# Substitutions in a nanobody against a RelE/ParE family toxin

The target is a type II toxin-antitoxin system RelE/ParE family toxin from Alphaproteobacteria.

Target sequence: MALPLVSSFSYYGESDAGAIKSDVKNTYDAGTSRLKARTLSRLKILAGLPRSQWHEGYFKKLSGACEGLWEIRFEADNVQQRPLGFHISDSEFVILYWAREKGDKFVPKKACEIALRRKAQVLNNGNLKHALWLALE

Starting nanobody, numbered sequentially along the chain: QVQLQESGGGLVQPGGSLRLSCAASGSTFSFHIMGWYRQAPGKQRELVAAINNIGGTKYADSVKGRFTISRDNAKNTVYLQMNSLKPEDTAVYYCTAFSLRTLEKYWGQGTQVTVSS

Predicted structure:
């Protein structure tokens, strides 16, 4: 039976001649062991709790100009990491843009605009999302 | 205590087929990713195929079109159908599984596949 919790993660990316080009994937792959470990810890929590039990210190449903997005919240490498994404289904969360936060503002300033545009693109074209293969070598 | 047990390895002629199976025991949870790695003598271990819990698959370029990964979520079992086998496929094949519940990657003991005339 399908679980009501997230069990799969994907990321935004464009395919070009069989290669995936993704700033989201590049940020994760280039990250330190700490960034990767803290990303996995947040994904574990996301997959383990129904949305009504999410702790705002870890996950935040965005509003206003960022309506329709969630942010994943953690510190790594002395930077407040803010991957932005959405639930494309009950079981799948898509990371659309890897934002950061400084002084209570997203860096880059247009992070939500970019993520919302990518959300619309992914909803119209499934070839713009790709499985995140956690813990592969 | 999770354990992964591979089966189905052996000696086969070039062009032949084998089917590997890997069953997880000691677990009550589903795995986010299951897969197969292989290691030939004197070489680094390499990913062969992986499958996630919604049916997405990933293959090494060297096996695309010849190998097929599948899984039975109810049995926590993953399979690797290997067709058109070549001598360069000779290796120990290791089953792996990853759980977001534990953040652990589990490994089997390995099963030998030998492709030779």
């Amino acid at each position: 039976m399908a679980l009501p919790l997230v069990s799969s993660f994907s990321y935004y990316g464009e395919s070009d001649a069989g290669a995936i080009k993704s700033d989201v994937k590049n940020t994760y792959d280039a990250g330190t062991s700490r960034l990767k470990a803290r990303t996995l810890s947040r994904l574990k929590i996301l997959a383990g709790l129904p949305r009504s039990q999410w702790h705002e210190g870890y996950f935040k449903k965005l509003s206003g100009a960022c309506e329709g997005l969630w942010e994943i919240r953690f510190e790594a490498d002395n930077v407040q990491q803010r991957p932005l994404g959405f639930h494309i289904s009950d079981s799948e969360f898509v990371i659309l843009y890897w934002a950061r936060e400084k002084g209570d503002k997203f860096v880059p300033k247009k992070a939500c605009e970019i993520a919302l545009r990518r959300k619309a693109q992914v909803l119209n074209n499934g070839n713009l999302k790709h499985a995140l293969w956690l813990a592969l070598e | 205590q999770v354990q992964l047990q591979e089966s189905g390895g052996g000696l086969v002629q070039p062009g032949g087929s084998l089917r590997l199976s890997c069953a997880a025991s000691g677990s009550t949870f589903s795995f986010h990713i299951m897969g197969w790695y292989r290691q030939a003598p004197g070489k680094q271990r390499e990913l062969v195929a992986a499958i996630n819990n919604i049916g997405g698959t990933k293959y090494a370029d060297s096996v695309k079109g010849r190998f097929t990964i599948s899984r039975d979520n109810a049995k926590n079992t993953v399979y690797l159908q290997m067709n058109s086998l070549k001598p360069e496929d000779t290796a120990v094949y290791y089953c792996t599984a990853f759980s977001l519940r534990t953040l652990e990657k589990y490994w089997g003991q390995g099963t030998q596949v030998t492709v030779s005339s």

Structures and binding effects here are all model predictions, and experiments might show something different.

## 1. N53T and L100W

N53T in CDR2 and L100W in CDR3 are together predicted to stabilize the complex. The nanobody's Leu100 rests against the target's Phe9 and Leu134; tryptophan keeps these contacts and also reaches Leu40, Leu43 and Leu132, as suits a broad ring on a hydrophobic patch. The nanobody's Asn53 hydrogen-bonds to the backbone of target Ser7, whereas threonine bonds to both Ser7 and Ser8. Either substitution could supply the gain, and this variant becomes the incumbent.

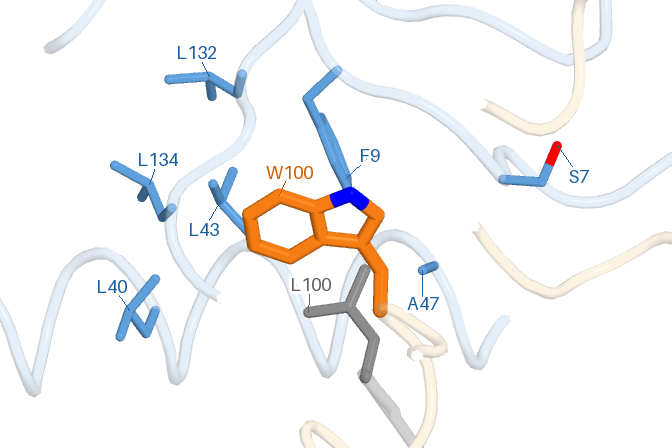
L100W near target Phe9, Leu40, Leu43, Leu132 and Leu134, with the old side chain gray, the new one orange and target residues blue. Each close-up shows one of several predicted models, with close polar atoms joined by dashes; only those that persist from model to model count as bonds in the text.

## 2. T53Y and F98L

With T53Y in CDR2 and F98L in CDR3, the modelled interface deteriorates sharply. The nanobody's Tyr53 still touches target Ser7 but loses threonine's hydrogen bonds, probably because its hydroxyl sits much farther from the backbone. At nanobody position 98, leucine contacts target Leu134 where phenylalanine contacted Ala135. Lost polar bonds and a lost aromatic face are both plausible costs, and the incumbent stays.

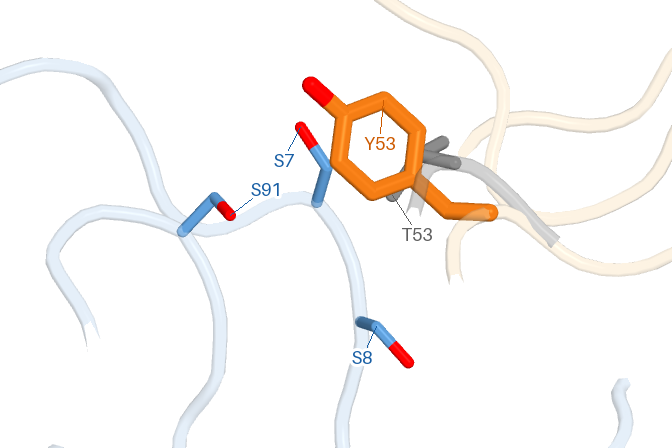
T53Y beside target Ser7, Ser8 and Ser91.

## 3. T102K and L103R

The CDR3 substitutions T102K and L103R rank far lower than the incumbent. Nanobody residue 102 only grazes target Lys44, before and after. Arg103 retains leucine's contacts with target Leu40 and Lys44, while the nanobody's Thr53 loses its bond to target Ser8. Adding positive charges beside a lysine and a hydrophobic side chain is probably unfavorable even when the packing survives. Neither substitution is kept.

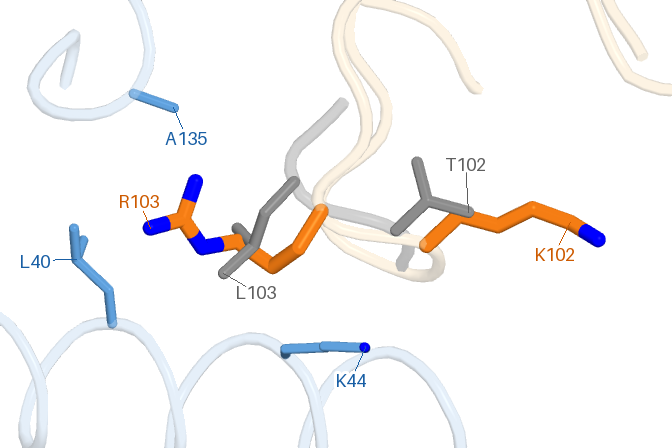
L103R and T102K near target Leu40, Lys44 and Ala135.

## 4. I54D and G56S

I54D and G56S, both in CDR2, leave predicted binding about the same. The nanobody's Ile54 lies against target Glu92, so aspartate brings like charges together. Ser56 brushes target Trp133, as glycine did, and also Ala131. Elsewhere, the nanobody's Thr53 and Arg101 lose hydrogen bonds, while its Phe31 gains contact with target Leu5, Ser7 and Ala47. These shifts may cancel out, and the incumbent is retained.

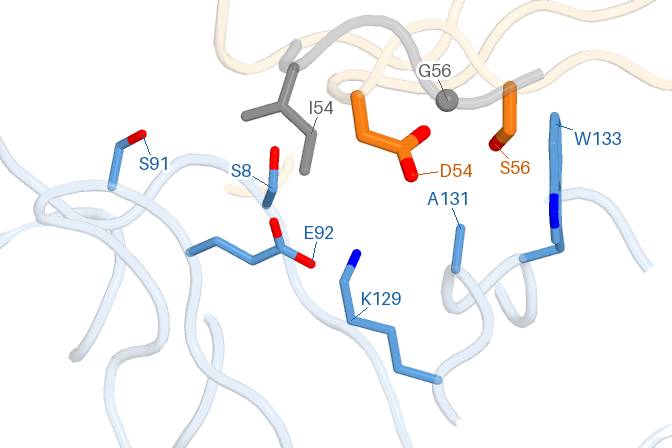
I54D and G56S near target Glu92, Ala131 and Trp133.

## 5. R101V and T102V

Carrying R101V and T102V in CDR3, the nanobody is predicted to bind more weakly. Its Arg101 touches target Leu5 and Ala47 and hydrogen-bonds to the Ala47 backbone. Valine, short and without a polar group, keeps only the packing against Ala47. Nanobody position 102 remains marginal to target Lys44, so losing arginine's reach is the likelier cause. The incumbent stands.

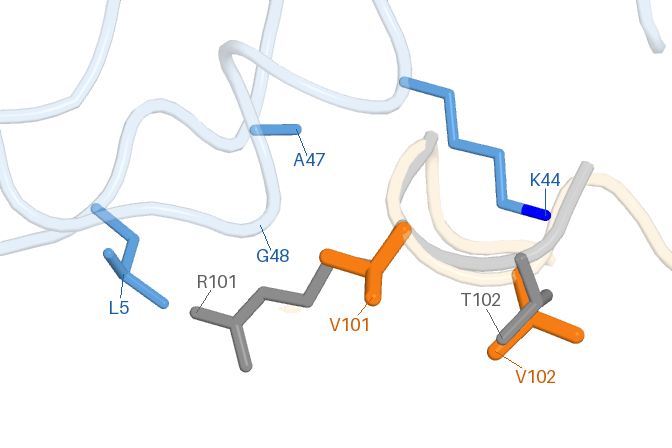
R101V and T102V near target Leu5, Lys44, Ala47 and Gly48.

## 6. I33F, I51V and F98I

I33F in CDR1, I51V in CDR2 and F98I in CDR3 come out far behind in the prediction. The nanobody's Phe33 adds target Leu136 to isoleucine's contact with Trp133. Its residue 51 stays at the fringe of Trp133, and Ile98 meets target Ala135 as phenylalanine did.

These contacts hardly explain so large a drop. However, the nanobody's Trp100 loses target Leu132 and its Arg101 loses the Ala47 bond, suggesting that the new shapes disturb how CDR3 sits. The variant is dropped.

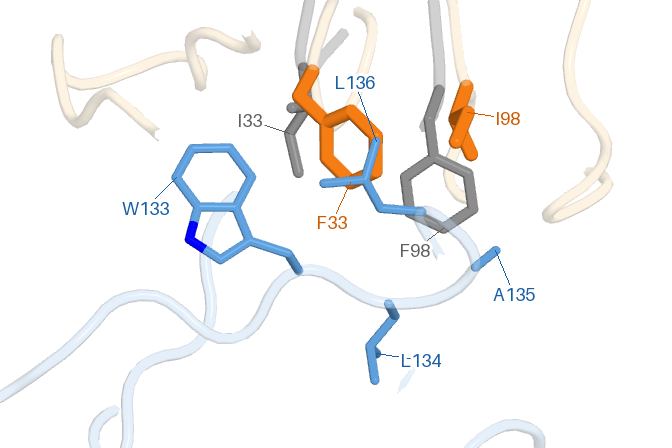
I33F and F98I beside target Trp133, Leu134, Ala135 and Leu136.

## 7. T53K and L103E

T53K in CDR2 and L103E in CDR3 are predicted to destabilize the complex severely. The variant cannot be placed reliably on the target, so its contacts are unknown. It gives up both the threonine that bonds to target Ser7 and Ser8 and the leucine that covers Leu40 and Lys44. Glutamate might seem a good partner for Lys44, but nothing here supports that pairing. The incumbent remains.

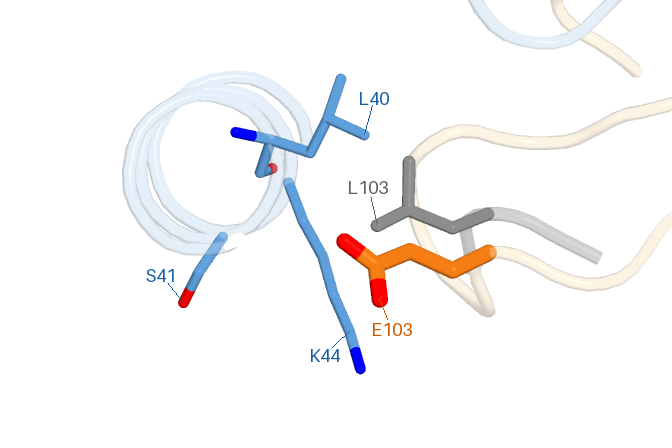
L103E with target Leu40, Ser41 and Lys44.

## 8. K58M and L103K

Combining K58M in CDR2 with L103K in CDR3 makes the modelled interface deteriorate greatly. Methionine preserves the contact between nanobody position 58 and target Trp133 but cannot form lysine's salt bridge to target Glu137. The nanobody's Lys103 loses target Leu40 and touches only Lys44, another positive side chain. Both substitutions may contribute, and neither is carried forward.

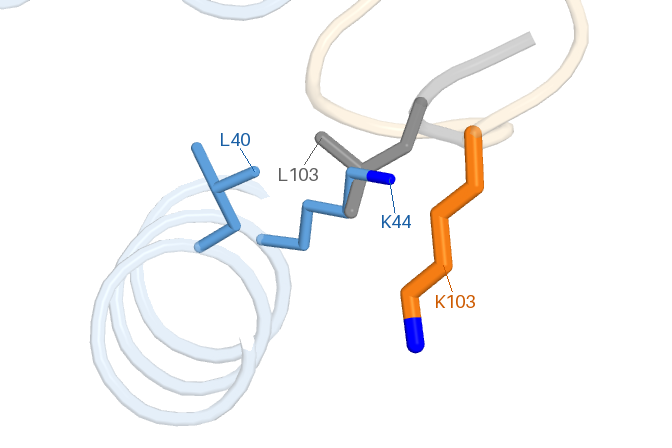
L103K next to target Leu40 and Lys44.

## 9. K58E and W100L

The variant with K58E in CDR2 and W100L in CDR3 ranks far lower. Its binding position is too uncertain for contacts to be read. In the incumbent, Lys58 pairs with target Glu137, which a glutamate would be expected to repel, and Trp100 spans a hydrophobic patch that leucine covered less fully in the starting design. The incumbent keeps both residues.

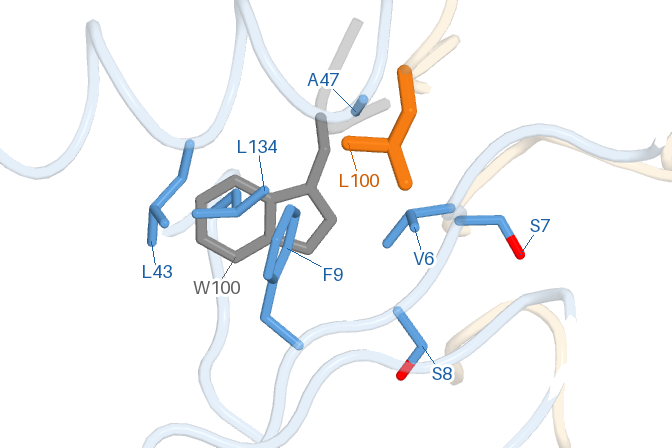
W100L with target Phe9, Leu43, Ala47 and Leu134.

## 10. T102P and L103F

With T102P and L103F in CDR3, the nanobody is predicted to bind much more weakly. Pro102 loses threonine's faint contact with target Lys44. Phe103 keeps Lys44 but exchanges target Leu40 for Ala135, and the nanobody's Trp100 loses target Leu132. Hydrophobicity alone may be insufficient at 103, though proline's rigid backbone could also distort the loop. The incumbent is unchanged.

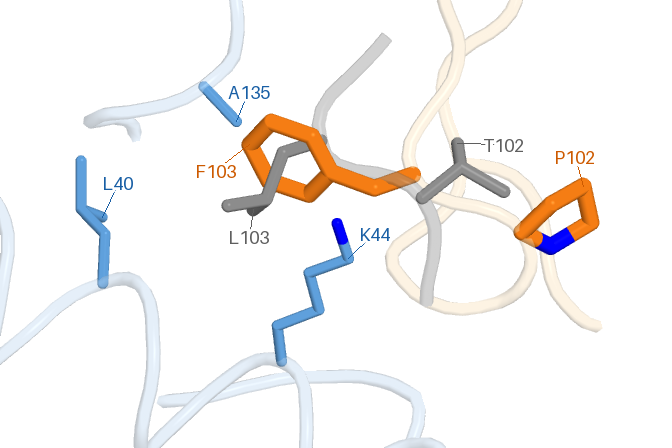
L103F and T102P near target Leu40, Lys44 and Ala135.

## 11. T57A and T102S

T57A in CDR2 and T102S in CDR3 come out level with the incumbent in the prediction. Before and after, nanobody residue 57 skims target Trp133 and residue 102 skims target Lys44. Trimming such peripheral side chains apparently costs little and gains little, so the incumbent stays.

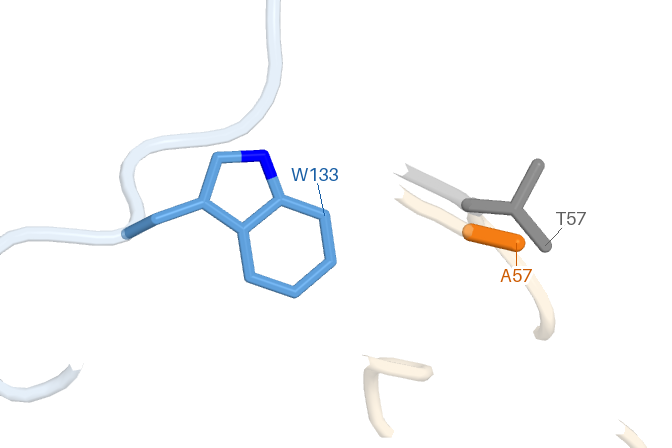
T57A beside target Trp133.

## 12. A50V, G56D and S99A

With A50V and G56D in CDR2 and S99A in CDR3, the modelled interface improves. Valine's extra methyl groups let nanobody position 50 reach target Leu136 as well as Trp133, and the nanobody's Ile33 also gains Leu136. Asp56 settles against target Ala131 and Trp133, where glycine made little contact, despite approaching the negative Glu92. Nanobody residue 99 has no lasting target contact in either form.

Fuller packing around target Trp133 plausibly outweighs that repulsion and the loss of the bond from nanobody Arg101 to target Ala47. All three substitutions enter the new incumbent.

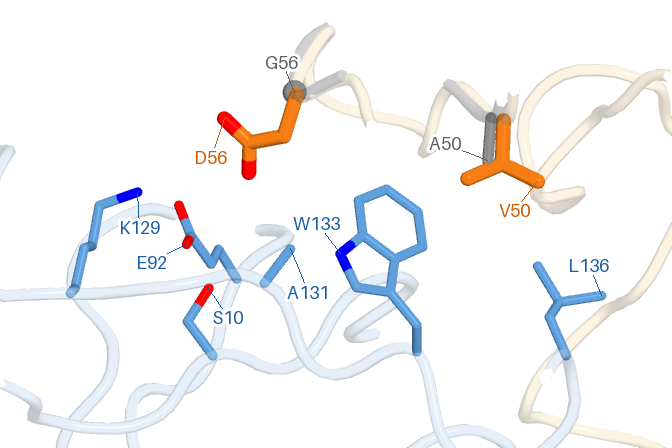
G56D and A50V near target Glu92, Ala131, Trp133 and Leu136.

## 13. T57S, T102S and K105R

T57S in CDR2, with T102S and K105R in CDR3, makes little difference to predicted binding. The nanobody's Ser57 and Ser102 are as peripheral as the threonines they replace. Its Arg105 preserves lysine's positive charge and hydrogen bond to the backbone of target Ala135, while its packing shifts from Ala135 to Leu136. The chemistry is largely conserved, and the incumbent is kept.

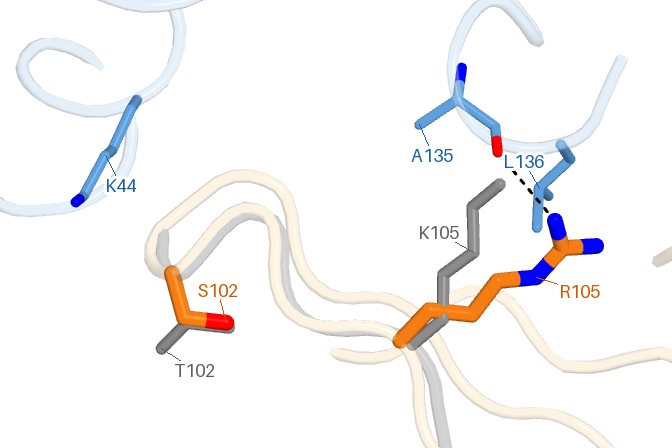
K105R and T102S near target Lys44, Ala135 and Leu136.

## 14. T53S and W100L

T53S in CDR2 and W100L in CDR3 are predicted to destabilize the complex. The nanobody's Ser53 still hydrogen-bonds to target Ser7 but loses Ser8. Its Leu100 retains target Phe9 and Leu134 and picks up Ala47, while giving up Leu40, Leu43 and Leu132. Smaller side chains seem to serve these sites less well, although their separate costs are unknown. Thr53 and Trp100 stay in the incumbent.

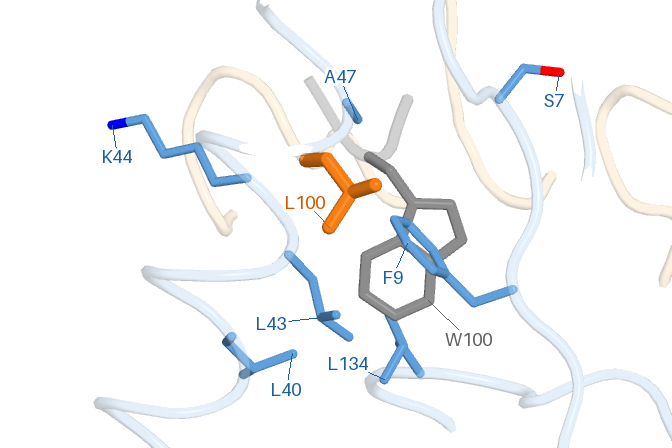
W100L among target Phe9, Leu40, Leu43, Ala47 and Leu134.

## 15. F31R, D56R and T102S

F31R in CDR1, D56R in CDR2 and T102S in CDR3 come out behind in the prediction. The nanobody's Arg31 contacts target Leu5, where phenylalanine grazed Ser7, and its Ser102 remains peripheral. Arg56 loses aspartate's packing against target Ala131 and Trp133 and trades a like charge at Glu92 for one at Lys129. The salt bridge from nanobody Lys58 and the hydrogen bond from its Lys105 also disappear. Position 56 is a reasonable suspect, but is not tested alone. The incumbent holds.

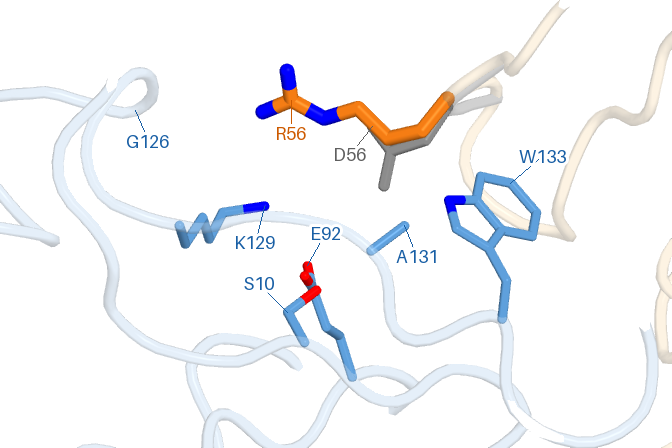
D56R near target Glu92, Lys129, Ala131 and Trp133.

## 16. V50T, F98L and L103G

V50T in CDR2, together with F98L and L103G in CDR3, ranks far lower. No dependable binding arrangement emerges, so any explanation rests on the incumbent's contacts. Threonine introduces a hydroxyl where valine meets target Trp133 and Leu136, leucine removes the ring against Ala135 and Leu136, and glycine leaves no side chain for Leu40 and Lys44. None is adopted.

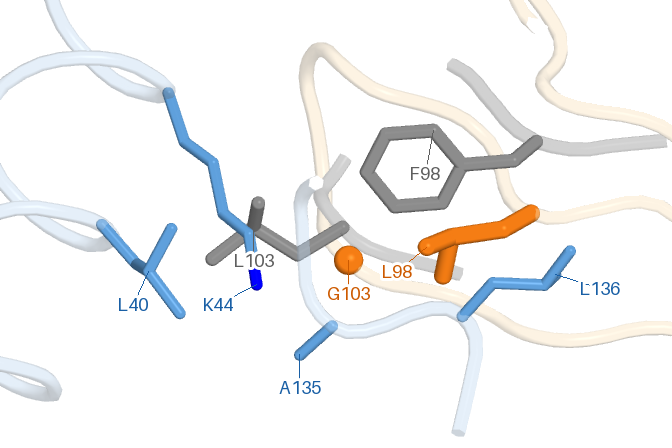
F98L and L103G with target Leu40, Lys44, Ala135 and Leu136.

## 17. H32S and T57L

With H32S in CDR1 and T57L in CDR2, the nanobody is predicted to bind more tightly. The incumbent's His32 has no persistent target contact, whereas the smaller serine hydrogen-bonds to the backbone of target Ser7. Nanobody residue 57 still only brushes target Trp133. The new bond is the most visible explanation, though leucine could act indirectly. The gain comes despite nanobody Lys58 losing its salt bridge to target Glu137, and this variant becomes the incumbent.

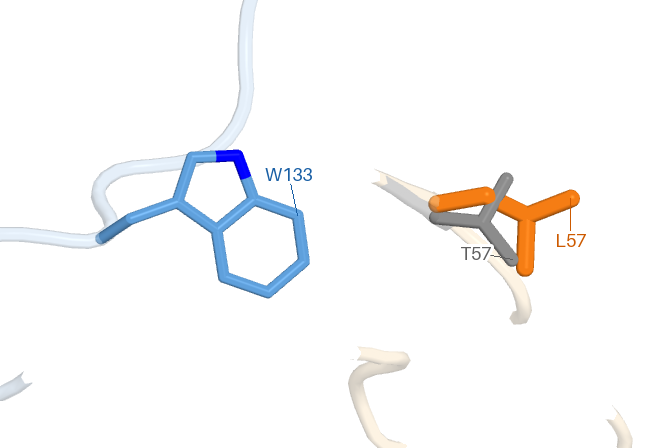
T57L beside target Trp133.

## 18. I54V and K105Y

I54V in CDR2 and K105Y in CDR3 make the modelled interface deteriorate. The nanobody's Val54 keeps isoleucine's contacts with target Ser8 and Glu92. Its Lys105 now only skirts target Ala135 and Leu136, whereas tyrosine lies against Leu136 and hydrogen-bonds to the Trp133 backbone. Meanwhile, nanobody Phe98 shifts from target Ala135 to Leu134. That shift may matter, but the contacts offer no clear explanation. The incumbent stays.

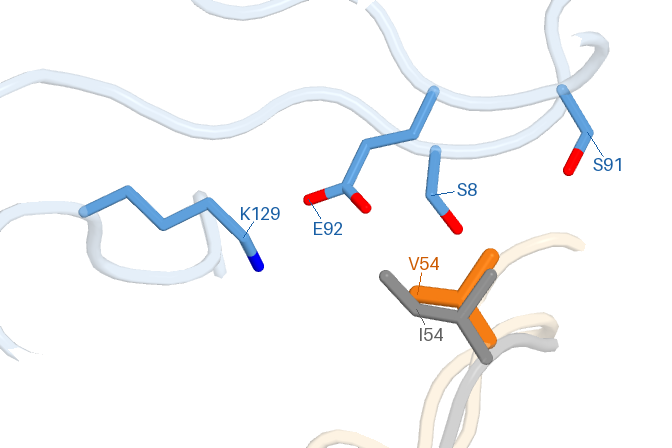
I54V near target Ser8, Ser91, Glu92 and Lys129.

## What the predictions favor

Variant 17 is the best overall. It carries H32S, A50V, N53T, G56D, T57L, S99A and L100W, has a confidently modelled interface, and ranks far higher than the starting nanobody.

Final sequence: QVQLQESGGGLVQPGGSLRLSCAASGSTFSFSIMGWYRQAPGKQRELVAVINTIGDLKYADSVKGRFTISRDNAKNTVYLQMNSLKPEDTAVYYCTAFAWRTLEKYWGQGTQVTVSS

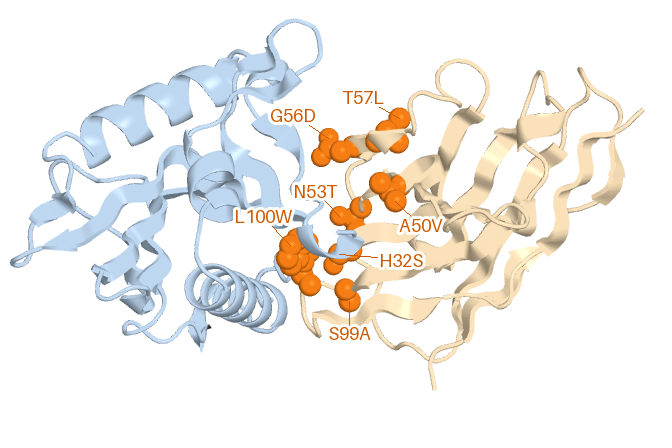
The whole final complex, with the target pale blue, the nanobody pale orange and side chains that differ from the start as orange spheres.

Because every variant combines substitutions, preferences at single positions are inferences. The predictions favor a large aromatic at nanobody position 100, where tryptophan covers target Phe9, Leu40, Leu43 and Leu132. They also favor leucine at 103, against target Leu40 and Lys44, and phenylalanine at 98, against target Ala135. Every variant replacing either of those last two ranks far lower.

Around target Trp133 and Leu136, the preference is for compact hydrophobic side chains, the nanobody's Ile33 and Val50, with its Asn52, Asp56 and Lys58 adding packing against Trp133. Target Ser7 and Ser8 are best served by short hydrogen-bonding side chains, the nanobody's Ser32 and Thr53. Nanobody position 57 tolerates several side chains, and 102 accepts serine.

The predictions argue against charge at nanobody position 103, long or bulky residues at 53, arginine at 56, and shrinking Trp100 or Arg101. Close hydrophobic fit and well-placed hydrogen bonds appear to matter more on this target than keeping a salt bridge.